The target was the DNA base-flipping protein of Enterobacterales.

Target sequence: MDSYDSSPEPLPDTFPVRVWQIVASIPEGYVTTYGDVARLAGSPRAARQVGGVLRRLPEGSTLPWHRVVNRHGAISLTGPDLQRQRQALLSEGVQVSGSGKIDMQKYRWIY

Starting minibinder sequence: SAERRRKIIEEFYEIYLYELRQQGGGPNIRERALRMALRTVESMERLARAGLFPSAFLDPDDLQ

Predicted starting complex, target first:
Amino acid sequence: MDSYDSSPEPLPDTFPVRVWQIVASIPEGYVTTYGDVARLAGSPRAARQVGGVLRRLPEGSTLPWHRVVNRHGAISLTGPDLQRQRQALLSEGVQVSGSGKIDMQKYRWIY
Amino acid sequence: SAERRRKIIEEFYEIYLYELRQQGGGPNIRERALRMALRTVESMERLARAGLFPSAFLDPDDLQ
């Protein structure tokens, strides 16, 4: 096995990159959970760490982190942050209650 | 679709450009960020073709 270290810019093979890849794949109009993202990223018990990765995204990132919700099918943020995520989902055709609840049978990403 | 692929490349480009700037930047920062973004998307495509990544990301035309 040779030459992997000769690449001038090695592709990061880290959990955050895997999380970004999974989240980027969520189609508009659908949602998934932190646990599903963790499982797809190869670390099925790391749902909290998925949340951490998404919180550290740069300000103004267009990665669709708003499509990730908690295991109860709800936005886990509160106050203005809840409303911001809710509005983003509404604009994509995802019905979201005033308290941030989503009908997962209808909107859960089937991958 | 080609449009969805371009959007995802751009999302990664913005993240990688930010990361490189936090590390002090350097020469050809935009070219380097773009190359990293393309490699990341190519990895997604390779894994999807192998059945190891959600296929909903790519339509049949993207899996050629």
């Amino acid at each position: 096995m040779d030459s992997y270290d000769s690449s001038p810019e090695p592709l990061p093979d880290t959990f955050p990159v895997r999380v970004w890849q999974i989240v980027a794949s969520i189609p508009e109009g659908y949602v998934t959970t932190y646990g599903d993202v963790a499982r797809l990223a190869g670390s099925p018990r790391a749902a909290r760490q998925v949340g951490g990765v998404l919180r550290r995204l740069p300000e103004g990132s267009t990665l669709p982190w708003h499509r990730v919700v908690n295991r109860h099918g709800a936005i886990s943020l509160t106050g203005p942050d809840l409303q911001r995520q809710r509005q983003a989902l509404l604009s994509e055709g995802v019905q979201v209650s005033g308290s941030g609840k989503i009908d997962m049978q209808k909107y859960r990403w089937i991958y | 679709s080609a449009e969805r692929r371009r959007k995802i490349i751009e999302e990664f480009y913005e993240i990688y450009l930010y990361e490189l700037r936090q590390q002090g930047g350097g020469p050809n920062i935009r070219e380097r960020a773009l190359r990293m973004a393309l490699r990341t998307v190519e990895s997604m495509e390779r894994l999807a073709r192998a059945g190891l990544f959600p296929s909903a990301f790519l339509d049949p035309d993207d899996l050629q």

All structures and binding effects described here were computed rather than measured, and they may be mistaken.

## Mutant 1: T40Y

T40Y was predicted to be highly detrimental to binding relative to the starting design, which served as the first template (the best design so far, on which each mutant was built). T40, in helix 2 of the binder, had rested against target Q21 and formed a backbone hydrogen bond with it. With tyrosine there, the binder could not be placed reliably on the target. Such a close backbone approach probably left too little room for an aromatic ring.

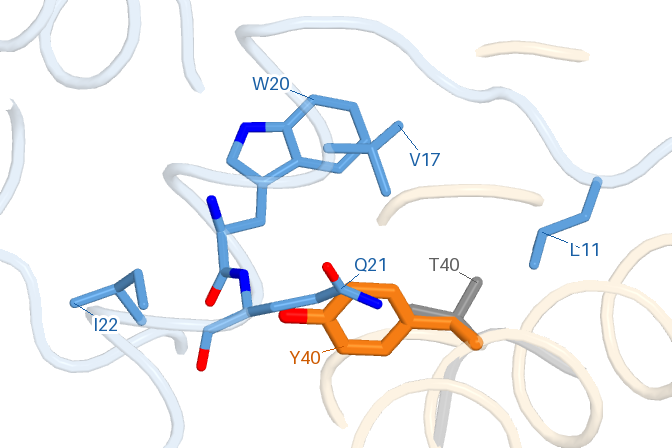
T40Y laid onto the template's pose, with the old side chain in gray, the new one in orange, and target L11, V17, W20, Q21 and I22 in blue. Here and below, any dashes link polar atoms that lie close in one sampled model; the text goes by what most predictions agree on, which may be fewer bonds.

## Mutant 2: E11D/D61A

With E11D/D61A swapped in, the design ended up a weaker binder in the prediction. E11, in binder helix 1, had lain against target T62 and L63, whereas the binder's loop residue D61 had no lasting partner. The mutant had no well-defined binding mode. Aspartate, a methylene shorter than glutamate, may have reached the target loop less well, but neither mutation was examined alone.

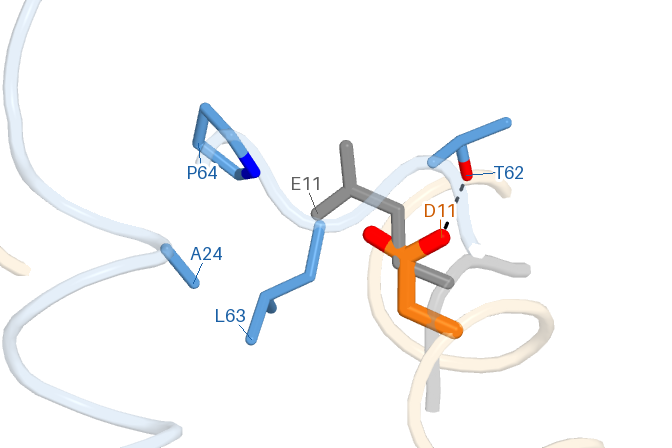
E11D with target A24, T62, L63 and P64.

## Mutant 3: T40S

When the binder took on T40S, the computed result was a large loss of binding. Serine kept the hydroxyl of threonine and gave up only a methyl group, yet the fit against target Q21 gave way to an uncertain complex. Since both a larger and a smaller residue fared badly, the site appeared to require the particular size and branched shape of threonine.

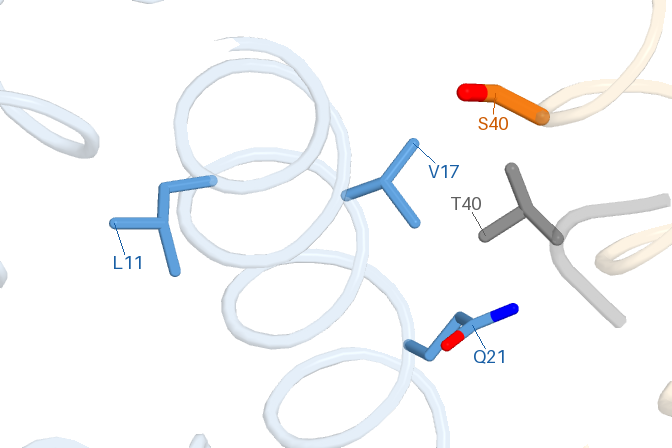
T40S with target L11, V17 and Q21.

## Mutant 4: I15H

In predicted binding, I15H made the binder far inferior to the template. From binder helix 1, I15 had nestled against a hydrophobic patch formed by target W20, L57 and L63, and no dependable arrangement emerged with histidine in its place. Burying an imidazole ring strips water from its nitrogens, a cost that these largely nonpolar neighbors were unlikely to repay.

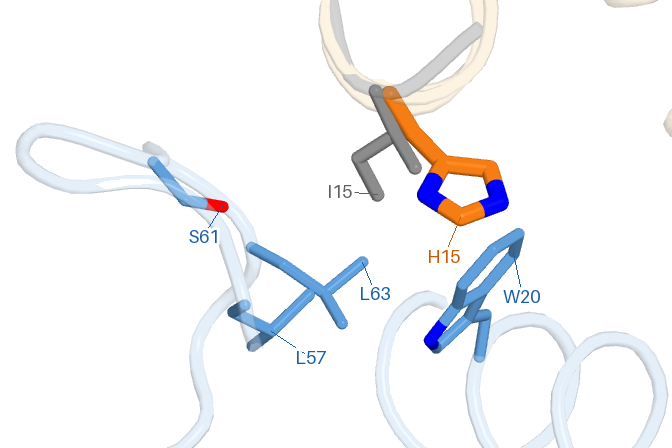
I15H laid onto the template's pose, with target W20, L57, S61 and L63.

## Mutant 5: I8L

The modelled effect of I8L on binding, judged against the template, was an improvement. I8, in binder helix 1, had pressed against target A24, which leucine merely grazed. Binder R4 also lost its hydrogen bond to the backbone of target S25, and binder F12 its contact with target A24. The contacts thus did not explain the gain, although leucine's greater preference for helices may have contributed. I8L was carried forward into the template.

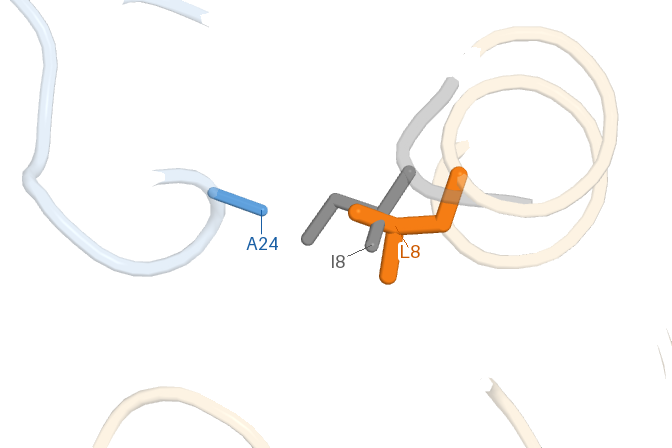
I8L with target A24.

## Mutant 6: Q23V

Relative to the new template, Q23V was expected to be severely detrimental to binding. Q23, in binder helix 1, had made no persistent contact with the target, yet the mutant's position on the target was unresolved. The cause may have lain within the binder, since β-branched valine is less suited to a helix than glutamine.

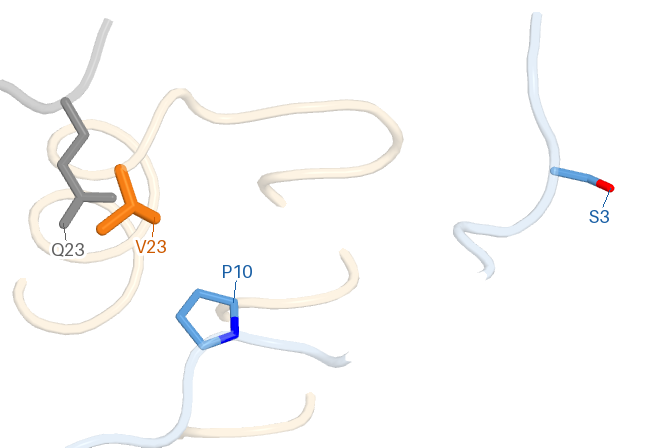
Q23V with target S3 and P10.

## Mutant 7: R32V

Swapping in R32V left a much weaker predicted binder. R32, in binder helix 2, had formed a salt bridge with target E9 in the starting design, though it had no steady partner in this template. The valine mutant gave no trustworthy complex. Loss of a positive charge near the target's acidic N-terminal stretch was one plausible reason, and a less stable helix was another.

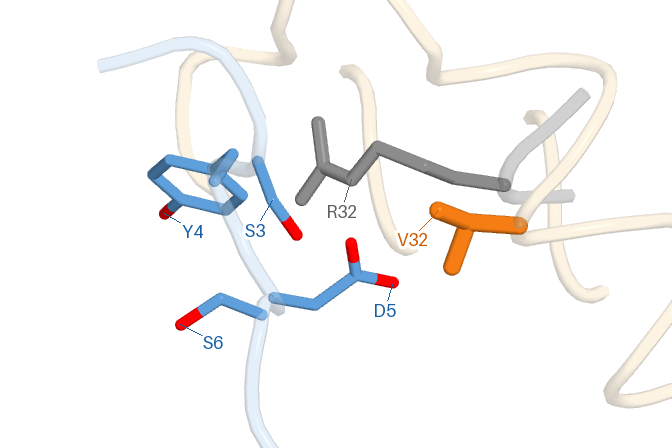
R32V with target S3, Y4, D5 and S6.

## Mutant 8: I15V

Introducing I15V resulted in a steep loss of computed binding. Binder I15 had been in contact with target W20, L57, P58 and L63, whereas the valine mutant found no settled position. Valine is also hydrophobic and β-branched, but one carbon smaller. Together with I15H, this suggested that the patch needed a side chain both nonpolar and long enough to fill it.

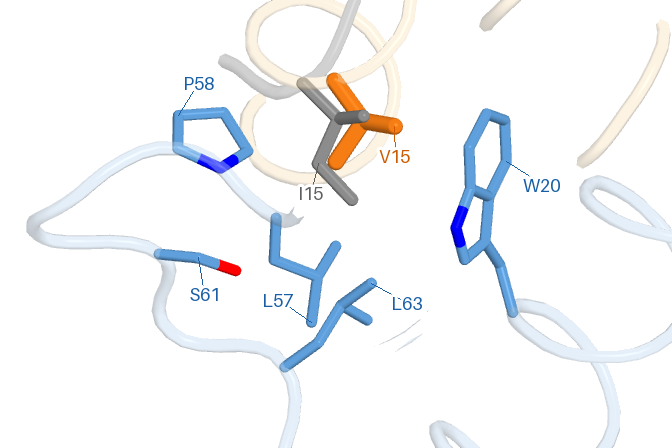
I15V with target W20, L57, P58, S61 and L63.

## Mutant 9: Y18H

In terms of modelled binding, Y18H made the binder superior to the template. Both the old and the new ring, in binder helix 1, lay against target P58, a common pairing of an aromatic residue with proline. The binder shifted, however: its F53 gained contact with target S25 and its F57 with target R18 and A41, while its P54 left target W109. The smaller ring may have let the binder's loop seat better. Y18H joined I8L in the template.

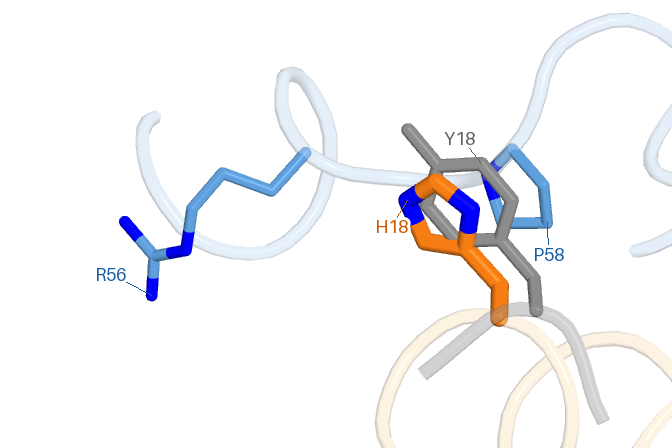
Y18H with target R56 and P58.

## Mutant 10: R4N

The predicted effect of R4N was a reduction in binding. R4, early in binder helix 1, had only brushed target A24 and S25, and the shorter asparagine made no regular contact. Arginine's reach, charge or greater helix propensity could each have mattered, as so light a contact hardly accounted for the result.

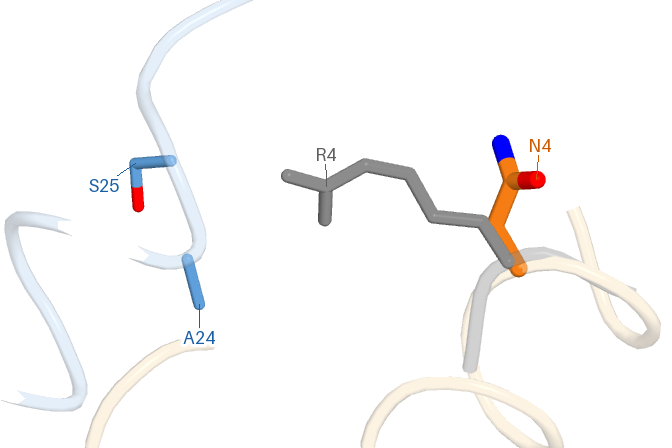
R4N with target A24 and S25.

## Mutant 11: F12M

F12M was computed to be very harmful to binding relative to the template. The ring of F12, in binder helix 1, had leaned on target W20 and Q21, and with methionine the docking became uncertain. Hydrophobicity alone seemed insufficient here, probably because a flexible chain could not reproduce the broad, rigid surface of a phenyl ring.

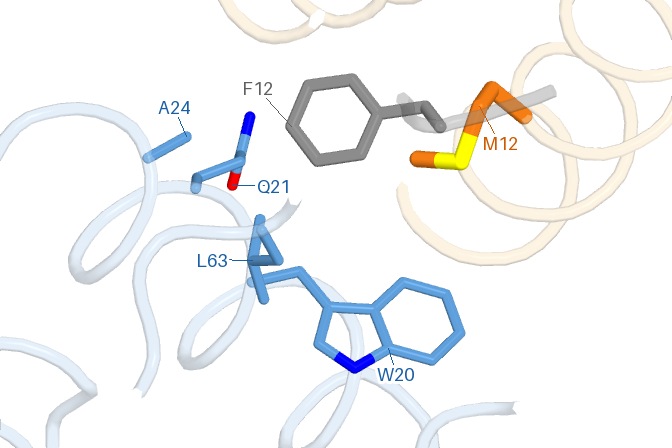
F12M with target W20, Q21, A24 and L63.

## Mutant 12: A48Q

With A48Q swapped in, the design was predicted to bind much like the template. A48, in binder helix 2, had no consistent partner, and glutamine just reached target S25. Elsewhere, a hydrogen bond between the backbones of binder F57 and target G42 disappeared. The position appeared to accept a longer polar residue without profiting from it, and the mutation was not kept.

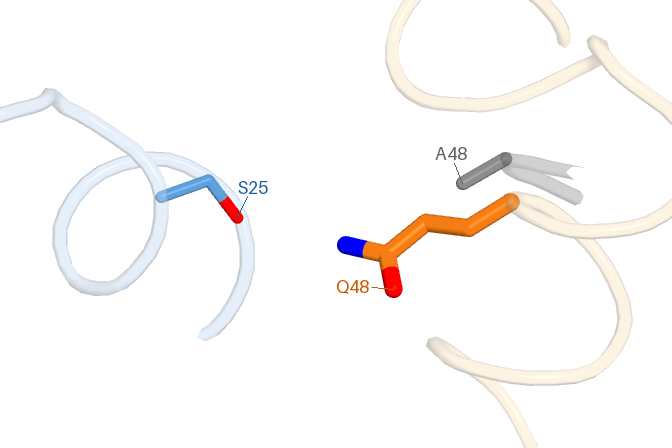
A48Q with target S25.

## Mutant 13: S55W

When the binder took on S55W, the result was an improvement in predicted binding. Neither serine nor tryptophan at this loop position touched the target consistently in this comparison. Instead, binder R32 regained its salt bridge with target E9 and binder P54 returned to target W109, while the backbone hydrogen bond between binder F57 and target G42 was lost. The bulky indole may have acted indirectly, by favoring another loop conformation. S55W was added to the template.

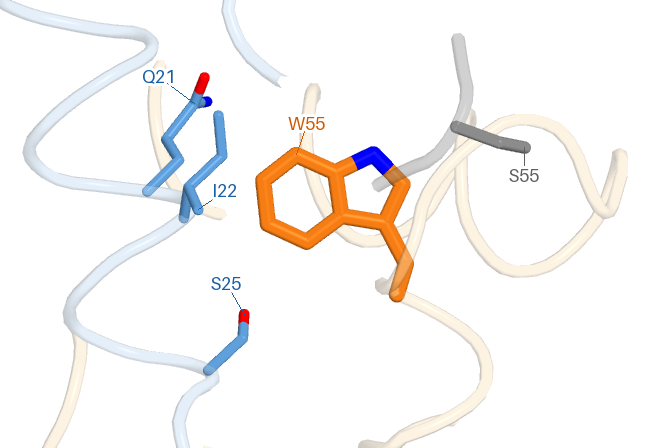
S55W, with the previous binder laid onto the new pose beside target Q21, I22 and S25.

## Mutant 14: D62E

In computed binding, D62E left the binder on par with the template. D62, in the binder's loop, had held no stable contact, whereas the longer glutamate reached target R39 and P44. The salt bridge to target E9 meanwhile passed from binder R32 to binder R35. The new contacts were perhaps too exposed to water to add much, and the template stayed unchanged.

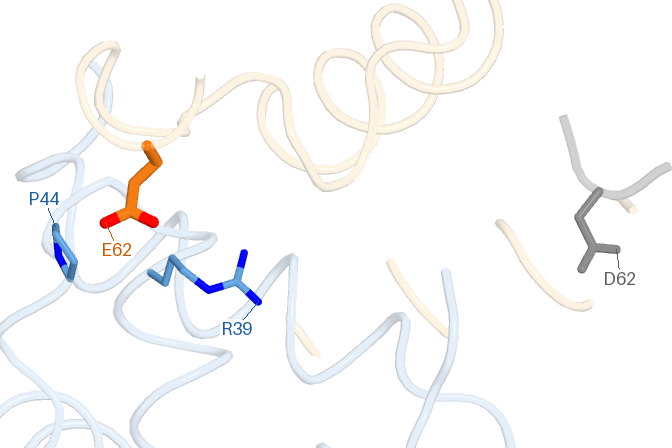
D62E, with the previous binder laid onto the new pose beside target R39 and P44.

## Mutant 15: R4Y/H18L

Judged against the template, the expected effect of R4Y/H18L was a large reduction in binding. In binder helix 1, R4 had donated a hydrogen bond to the backbone of target A24, and H18 had rested on target P58. The double mutant could not be positioned with any certainty. Losing either the arginine or the ring beside the proline could have been responsible, and their effects were not separated.

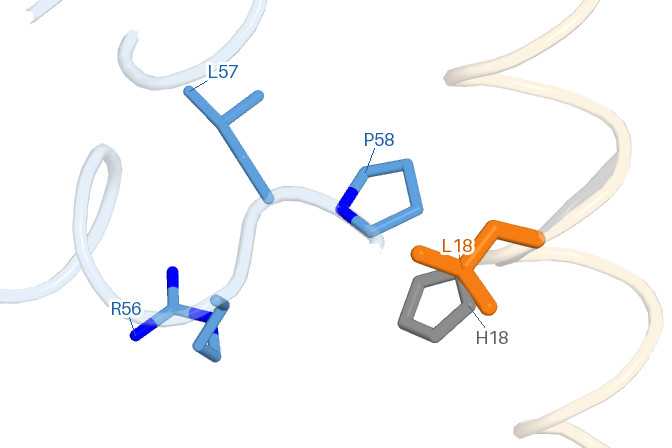
H18L laid onto the template's pose, with target R56, L57 and P58.

## Mutant 16: F57A

F57A was predicted to be detrimental to binding relative to the template. The binder's loop residue F57 had no steady contact in this template, although it had met target R18 and A41 in mutant 9. Alanine did lie against those residues, and binder Y16 gained contact with target V17, so the contacts did not explain the loss. The ring may have helped to organize the loop or covered surface that a methyl group could not.

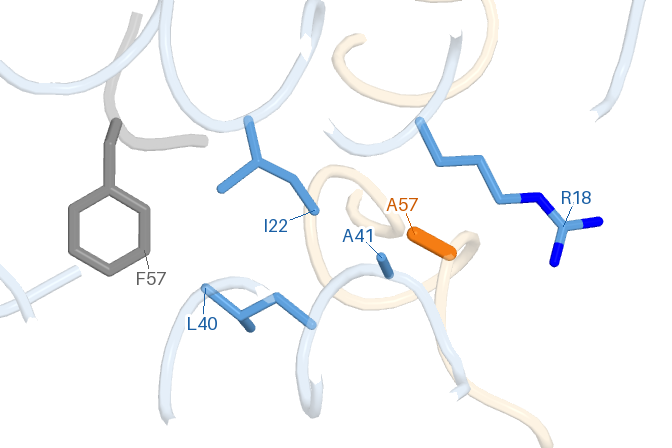
F57A, with the previous binder laid onto the new pose beside target R18, I22, L40 and A41.

## Mutant 17: R35M

After R35M was swapped in, modelled binding ended up about the same as the template's. R35, in binder helix 2, had hydrogen-bonded to the backbone of target S6 and touched target P8, and methionine maintained neither interaction. These contacts near the target's N terminus apparently contributed little, perhaps because that segment was mobile. The template kept its arginine.

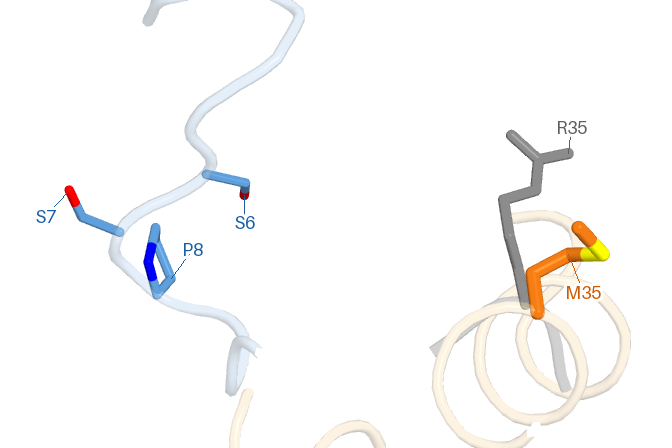
R35M with target S6, S7 and P8.

## Mutant 18: E11A/D62E

Taking on E11A/D62E brought an improvement in predicted binding. In binder helix 1, E11 had lain against target T62 and hydrogen-bonded to it, whereas alanine only skimmed target T62 and L63. In the binder's loop, E62 reached target R39, where aspartate had lacked a partner. Because D62E alone had been neutral on the same template, the gain pointed to E11A, by itself or in combination. Alanine may have stabilized the helix and avoided partly burying a charge. Both mutations were kept.

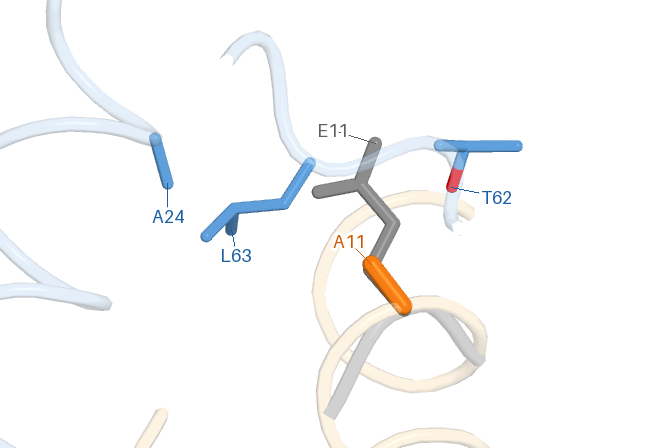
E11A with target A24, T62 and L63.

## Mutant 19: I15Q/Y16I

In expected binding, I15Q/Y16I made the binder far inferior to the template. In binder helix 1, I15 had covered target W20, L57, P58 and L63, while Y16 also bore on target W20. No reliable complex emerged for the mutant. A polar residue at position 15 was a likely liability in view of I15H, but the loss of the tyrosine ring could have contributed as well.

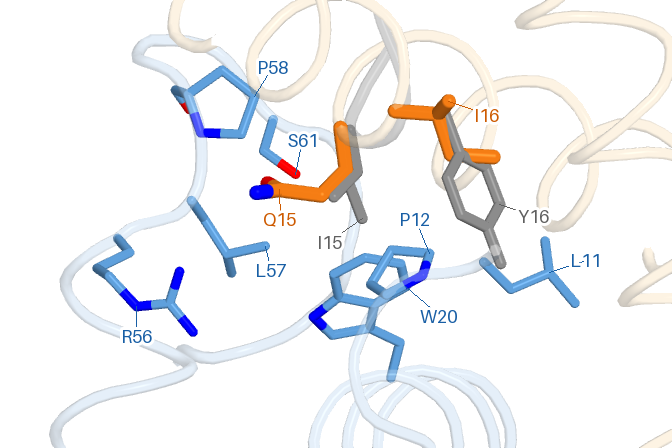
I15Q/Y16I laid onto the template's pose, with target L11, P12, W20, R56, L57, P58 and S61.

## The final design and the target's preferences

The best design of the series was mutant 18, which carried I8L/E11A/Y18H/S55W/D62E and was predicted to bind far better than the starting design, with a well-defined interface.

Final sequence: SAERRRKLIEAFYEIYLHELRQQGGGPNIRERALRMALRTVESMERLARAGLFPWAFLDPDELQ

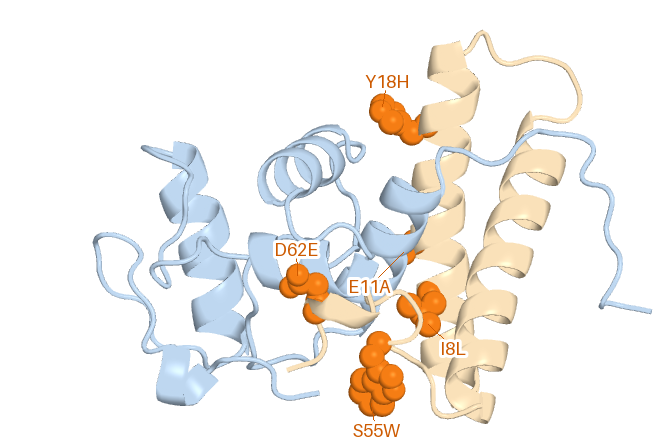
The whole final complex, with the target in pale blue, the binder in pale orange and the side chains that differ from the start as orange spheres.

The modelled interface centered on target W20 and Q21 and the neighboring patch of L57, P58 and L63. Binder F12, I15 and Y16 gathered around target W20, while binder F12, T40, M44 and F53 surrounded target Q21. In this core the predictions favored a close match of shape: an aromatic ring at binder position 12, isoleucine at 15 and threonine at 40. Beside it, they preferred histidine to tyrosine at 18, leucine to isoleucine at 8 and arginine to asparagine at 4, along with alanine at 11 when paired with glutamate at 62.

The binder's loop supplied a further, largely hydrophobic surface. In the final model its P54 met target W109 and Y111, its W55 target Y111, its F57 target R18 and A41, and its L58 target R39 and L40. Large aromatic residues were favored over small ones at 55 and 57. Binder R32 and R39 formed salt bridges with target E9 and D5, respectively, whereas binder R35 could be exchanged for methionine at no evident cost.

The predictions disfavored trimming the core side chains by even one carbon, adding bulk at binder position 40, placing a polar residue at 15, and putting valine at helical positions 23 or 32. Added contacts at the rim, from binder Q48 or from E62 alone, brought no predicted gain in binding.